Mutating a minibinder against bacterial phosphoserine phosphatase

The starting design is a helical, 71-residue minibinder that lays its first helix along a bacterial phosphoserine phosphatase.

Target: MLESWNNGAAKAALVDFVEGSAQSVPVDERVAVFDNDGTLWCEKPAYIQLDYLVRRAADQVAADPSLATDPAYAAAQSGDLAWFGNAVEKHYNGDDSDLKTMAAALLKANAAATTDEFASRVAAFFADGTHPTLDRPYRACGYAPMIELLRYTEANGFTNYIVSGGGRDFMRPVTGELYGIPPERVVGSSVGVTYGDGDIAVTDKFEFMDDGPGKPVAIWSHIGRRPILAVGNSNGDLQMLEYATAGSRPSLGVLVRHDDPDREFDYIAGAEQALEQAAHRGWTVASIRDDWRTVFAGEAMPGAR

Starting design: ELTREQYYMLLDAMFKFAIFFMYYDANGGDDDDDDEILSFMLESADDALDDFLKYFGGDDDDRRRRRRRRR

Folding the sequences together gives this model.
Amino acid sequence: MLESWNNGAAKAALVDFVEGSAQSVPVDERVAVFDNDGTLWCEKPAYIQLDYLVRRAADQVAADPSLATDPAYAAAQSGDLAWFGNAVEKHYNGDDSDLKTMAAALLKANAAATTDEFASRVAAFFADGTHPTLDRPYRACGYAPMIELLRYTEANGFTNYIVSGGGRDFMRPVTGELYGIPPERVVGSSVGVTYGDGDIAVTDKFEFMDDGPGKPVAIWSHIGRRPILAVGNSNGDLQMLEYATAGSRPSLGVLVRHDDPDREFDYIAGAEQALEQAAHRGWTVASIRDDWRTVFAGEAMPGAR
Amino acid sequence: ELTREQYYMLLDAMFKFAIFFMYYDANGGDDDDDDEILSFMLESADDALDDFLKYFGGDDDDRRRRRRRRR
């Protein structure tokens, strides 16, 4: 039971809430929602999905050199940060042309003829991919305390969902193995899909952003119930935490605080409003430094520190 | 020259700007200034850039000029 959690107020709040809910909340109302990037797996220095998309773009250029006429594909293959940096500066000067090119390239790199092809590419990336600074496989970048929490809530009759700004289709192939969360319980940002000849294709058309105020909308639309537990780490989780804690049932909001530069990362950028609101709203803050005895699940690569 | 960590942090900031534009473009360049998702996404991208800039090592003037231009 939560063995990677140190004894303290955060663990006590979790245990009291989960066991109290098991006594007083009907099982079909025990819904928990979890952010992914920065909550279930590490999000720094960059999203895991970003590294996947950059590698995918480079692979596409290797297979079809004519794609290098697109400057975003060329920059991804060469690692040319100057082009990427100039795109942001042009945005601040009112010129979005390079950001449009970059956005189109990312959507194109994400596209796949079938969902099986998409899932196979993602599985291969997780089989071989390594985190750039932790010297761990990406499949070992999940947080042990969070995987334990998912199992603990499930043992107490909770149904756990991911509700993430990350790509729905990117997460689905791996969340069963990593977290025990099946693909139908993954809610995320999405692109359009089309049916043809017995298969689903993943298009290059952006559809829905499951982040910030979009998260409660996605929860209702996909899950159809107000959650009683919400766990996040950033300002993008504010409305999800608020929605979970605004109902009539006992409820808990939890924020993961990234405050351990030795075992993980130390940052508050992107979480300042959420951390401030936690004090006002009575949300529980779980400090990685103070509340987690063990941070990452699984084996580090040989030679990792 | 950037460390490997700084390289990935810059890529992450650029990705968030690209996602902001994906949303903006998908909504037909919506001129509704009350779009809270759009405002959130731009703030997220700006925060990622600020996080990257803390590793520049002591050039506060550049950070102040970038923040003033945003305003």

Binder L11, M14, F15, F17, A18 and M22 meet a largely hydrophobic surface that includes target L50, F84, V88, M102 and L106. From the second helix, binder D46 hydrogen-bonds to target Y92, and binder D51 forms a salt bridge with target K44. All structures and outcomes here come from comparing computed predictions, not from measurement.

1. Is R to S at position 70 a gain, a loss or a wash? A predicted wash. Binder R70, in the third helix, rests against target Y92, while serine finds no lasting partner. That contact appears dispensable, and the starting design remains the current lead.

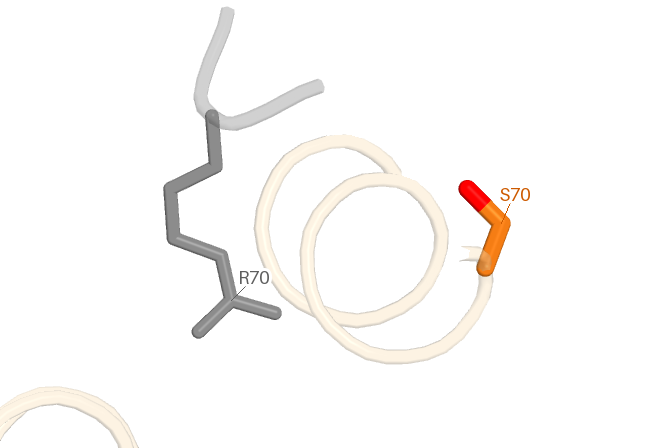
R to S at position 70, with the old binder overlaid on the new pose: old side chain gray, new one orange, and no target residue (blue elsewhere) near enough to draw. In every panel, a dashed line is a polar contact in that particular model; a bond that most other predictions lack is treated as absent in the text.

2. Do Y to L at position 8 and D to S at position 46 strengthen the binder's hold? No, predicted binding gets weaker. Binder Y8 touches target P45, A46, D51 and P132, but leucine reaches only P132. Serine preserves the hydrogen bond to target Y92, so losing the broad aromatic ring is the likelier cause, though neither mutation is tested alone.

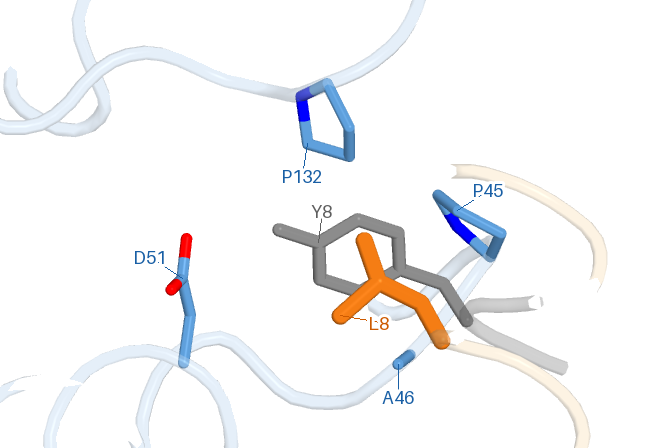
Y to L at position 8, with target P45, A46, D51 and P132.

3. What is expected from I to W at position 37 with D to Y at position 47? Probably diminished binding. Tryptophan spreads beyond target P213 to M209, D211 and G212, and tyrosine removes a negative charge near target E272. Both look helpful locally, but binder D12 loses its hydrogen bond to target Y47 and binder Y23 leaves target M209. The added bulk may unsettle the first helix.

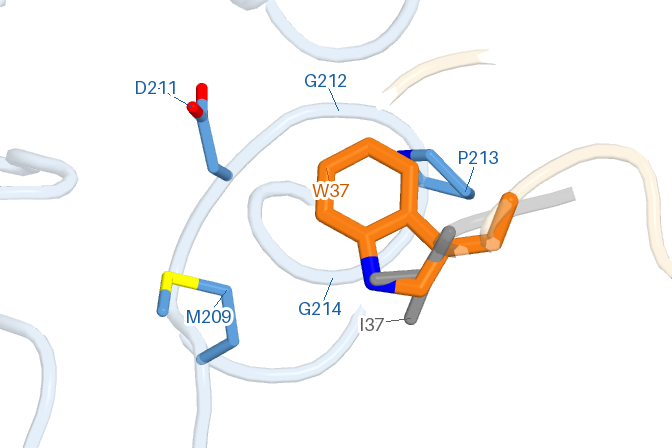
I to W at position 37, with target M209 and D211 through G214.

4. A quick check on D to E at position 46: gain, loss or wash? A predicted gain. Both acids hydrogen-bond to target Y92, but glutamate's extra carbon may let the binder settle more comfortably. Elsewhere, binder Y7 trades target L81 for G79 and a hydrogen bond to the A76 backbone, while binder M9 and L11 lose contacts. This variant becomes the current lead, carrying E46 forward.

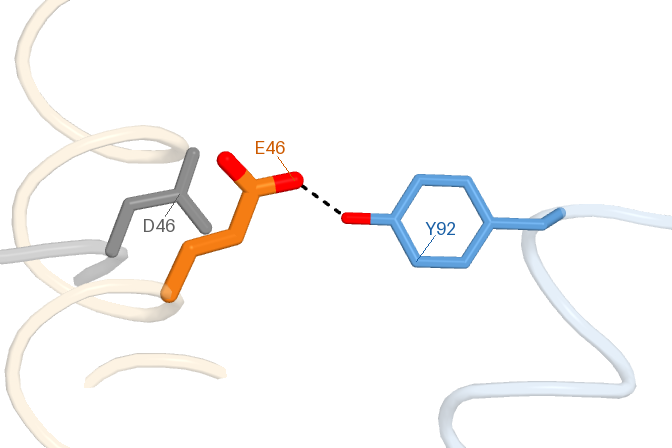
D to E at position 46, with target Y92.

5. Does F to W at position 52 tighten the hold on the target? No, modelled binding weakens. Either ring lies against target L81, so the larger one adds no partner, and binder M14 loses touch with target A76. These small differences do not clearly explain the result.

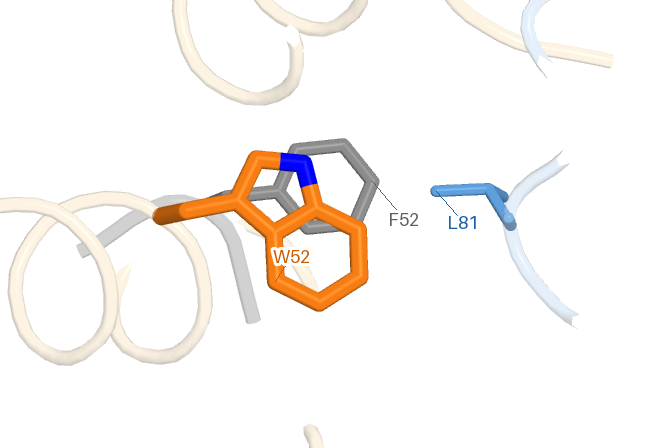
F to W at position 52, with target L81.

6. What should follow from F to V at position 15 and A to V at position 18? Much poorer predicted binding. Binder F15 spans target Y47, L50 and L106, whereas valine keeps only L50. At position 18, valine adds target A103 and L106 to alanine's contact with M102, yet binder M22 comes away from L106. A hollow at one position, crowding at the other, or both could be responsible.

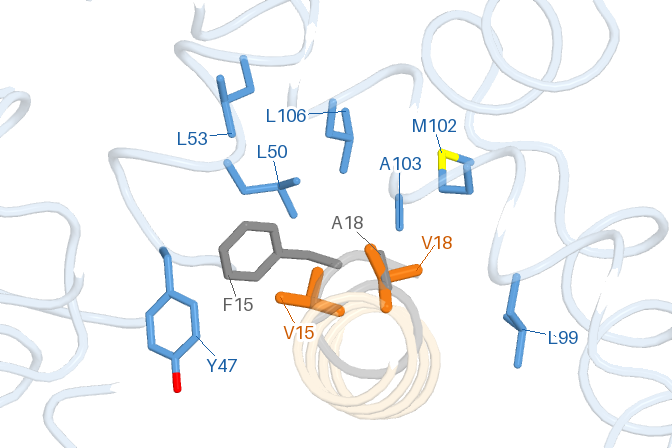
F to V at position 15 and A to V at position 18, with target residues including Y47, L50, M102 and L106.

7. F to L at position 21 with Y to A at position 24: gain, loss or wash? A computed loss. Leucine keeps target D96 and L99 but gives up K100, and alanine loses tyrosine's contact with target H91. The smaller side chains probably cover this surface less well, although their separate effects are unknown.

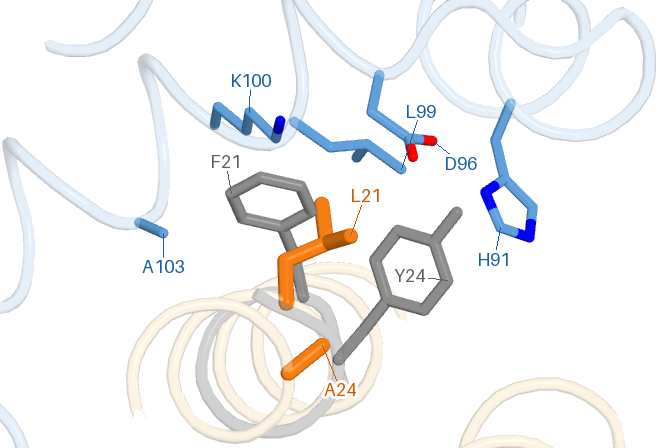
F to L at position 21 and Y to A at position 24, with target H91, D96, L99, K100 and A103.

8. Do F to L at position 17 and R to S at position 71 strengthen binding? No, it is predicted to be far weaker. Binder F17 sits against target F84 and V88, while leucine meets target L99 instead, and contacts shift around binder L10 and L11. Neither residue at position 71 engages the target steadily, which points to the lost ring without proving it responsible.

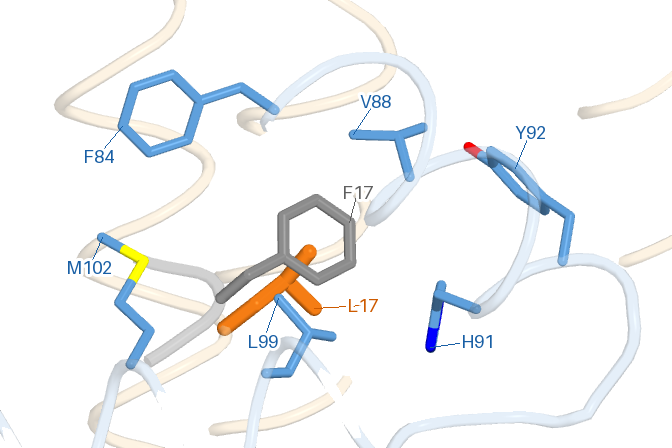
F to L at position 17, with target F84, V88, H91, Y92, L99 and M102.

9. What is the expected outcome of F to Y at position 20? Probably unchanged binding. Tyrosine keeps the ring against target H91 and adds a hydrogen bond to it. That bond may merely replace one with water, and the current lead keeps F20.

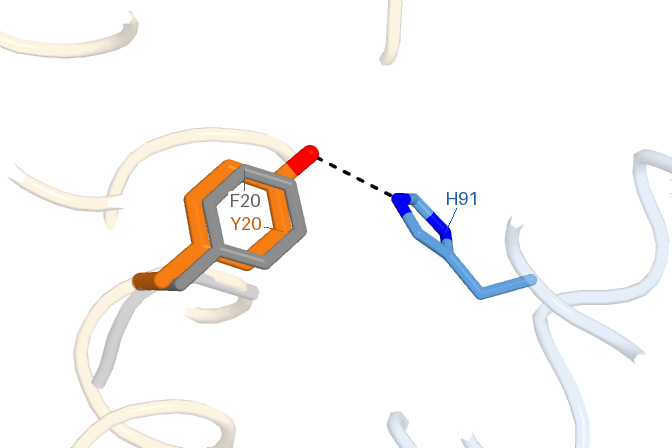
F to Y at position 20, with target H91.

10. Are R to V at position 4 and F to S at position 40 a gain, a loss or a wash? A wash, as modelled. Valine still touches target P132 but loses arginine's hydrogen bond to its backbone. Binder F40 covers target D211, N235 and G236, while serine only grazes D211. These loop contacts seem to contribute little, and neither mutation is kept.

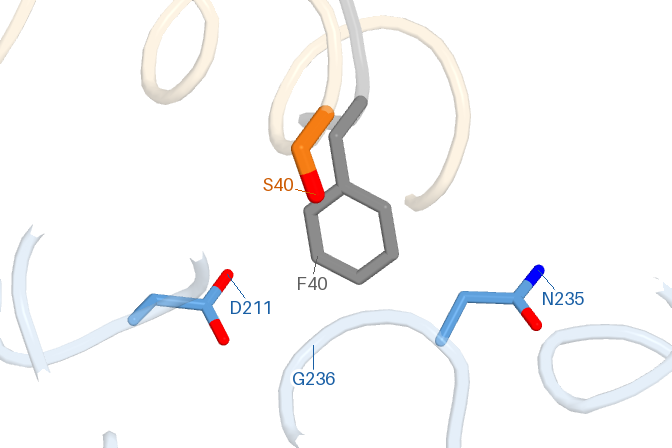
F to S at position 40, with target D211, N235 and G236.

11. Does Y to W at position 7 improve the binder's grip? No, the predicted grip loosens. Tryptophan lies against target A76 and G79 but lacks tyrosine's hydrogen bond to the A76 backbone. Binder L10, L11 and M14 also lose contacts, suggesting that the larger ring disturbs its neighbours.

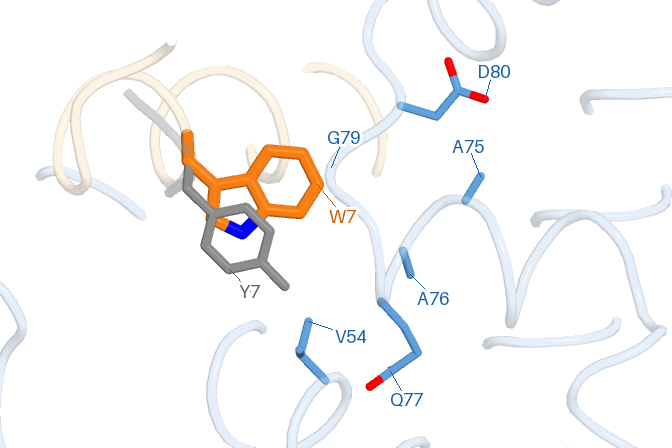
Y to W at position 7, with target residues including A75, A76 and G79.

12. What is expected of M to I at position 14 with F to V at position 20? Probably reduced binding. Isoleucine keeps target F84 and M102 and exchanges A75 and A76 for V88, while valine loses target H91. Binder Y7 and Y8 lose hydrogen bonds too. Both new side chains branch near the backbone, which suits helices poorly and may contribute.

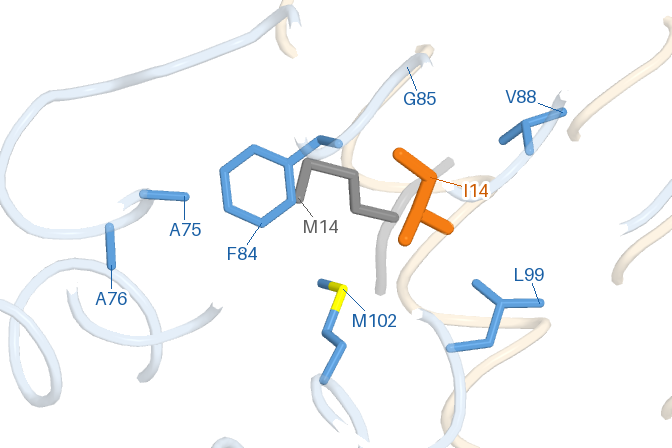
M to I at position 14, with target residues including A75, A76, F84, V88 and M102.

13. A quick check on A to F at position 18: gain, loss or wash? A large predicted loss. The ring reaches target A103 and L106 as well as M102, but binder E5 leaves target T133 and binder Y8 loses its hydrogen bond to target D51. Alanine probably fits a tight space where a ring levers the helix out of place.

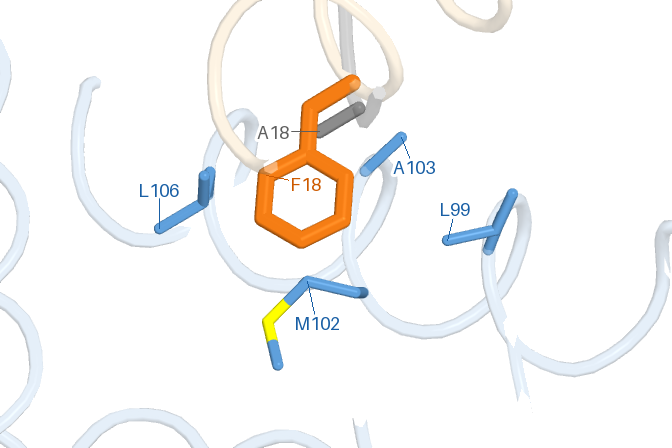
A to F at position 18, with target L99, M102, A103 and L106.

14. Do D to N at position 12 and M to Y at position 14 strengthen the hold? Yes, predicted binding improves. Aspartate touches only target A46, while asparagine also meets Y47 and L50 and hydrogen-bonds to the Y47 backbone. Tyrosine keeps target F84 and trades A75, A76 and M102 for G85 and V88. Binder Y7 shifts its hydrogen bond to the target G79 backbone. A neutral amide may suit these nonpolar surroundings, and a flat ring may fit over glycine, but the credit cannot be divided. Both mutations join the current lead.

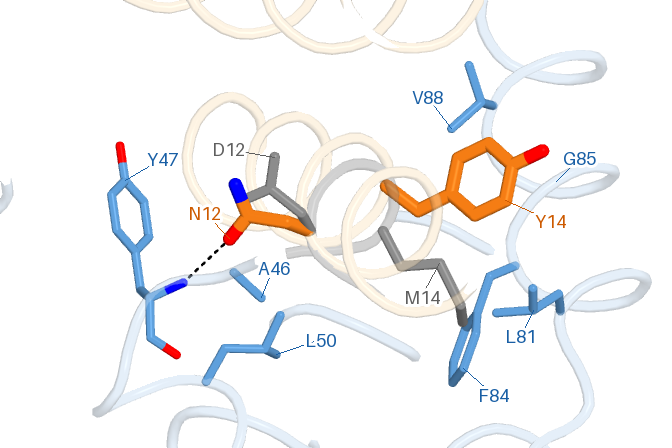
D to N at position 12 and M to Y at position 14, with target A46, Y47, L50, L81, F84, G85 and V88.

15. What is the expected result of F to E at position 20 and F to H at position 21? Probably little change in binding. Glutamate loses target H91, though binder F17 picks it up, perhaps compensating. Histidine preserves the contacts with target D96, L99 and K100, suggesting that a polar ring can serve here. The current lead stays.

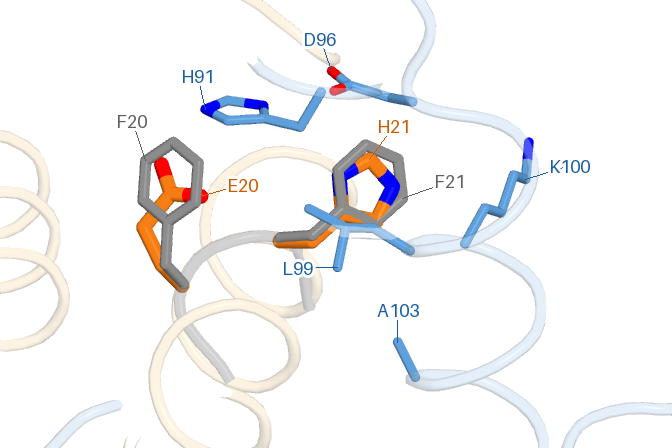
F to E at position 20 and F to H at position 21, with target H91, D96, L99, K100 and A103.

The best design overall carries D to N at position 12, M to Y at position 14 and D to E at position 46. It is predicted to bind far better than the start, with a confidently modelled interface.

Final design: ELTREQYYMLLNAYFKFAIFFMYYDANGGDDDDDDEILSFMLESAEDALDDFLKYFGGDDDDRRRRRRRRR

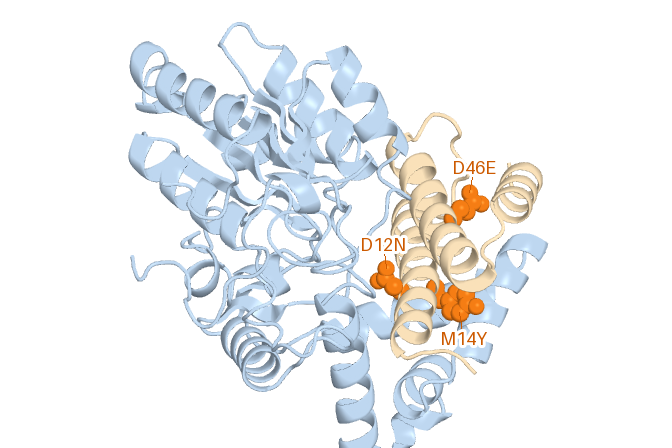
The final complex, with the target pale blue, the binder pale orange and the mutated side chains as orange spheres.

For this target, the predictions favor a first helix with aromatic rings at binder positions 15 and 17 and a small alanine at 18, facing target M102. They also favor tyrosines at 7 and 8, a ring at 21, and asparagine at 12 paired with tyrosine at 14. On the second helix, glutamate at 46 suits target Y92. Of these preferences, only those at 7, 18 and 46 rest on single mutations.

Binder positions 4, 40 and 70 appear tolerant, as does 20 in some variants. Avoid bulk at 18, tryptophan at 7 or 52 and, more tentatively, tryptophan at 37 with tyrosine at 47, or smaller aliphatic replacements for the central rings. Extra contacts at one position are a poor guide when others are lost along the helix.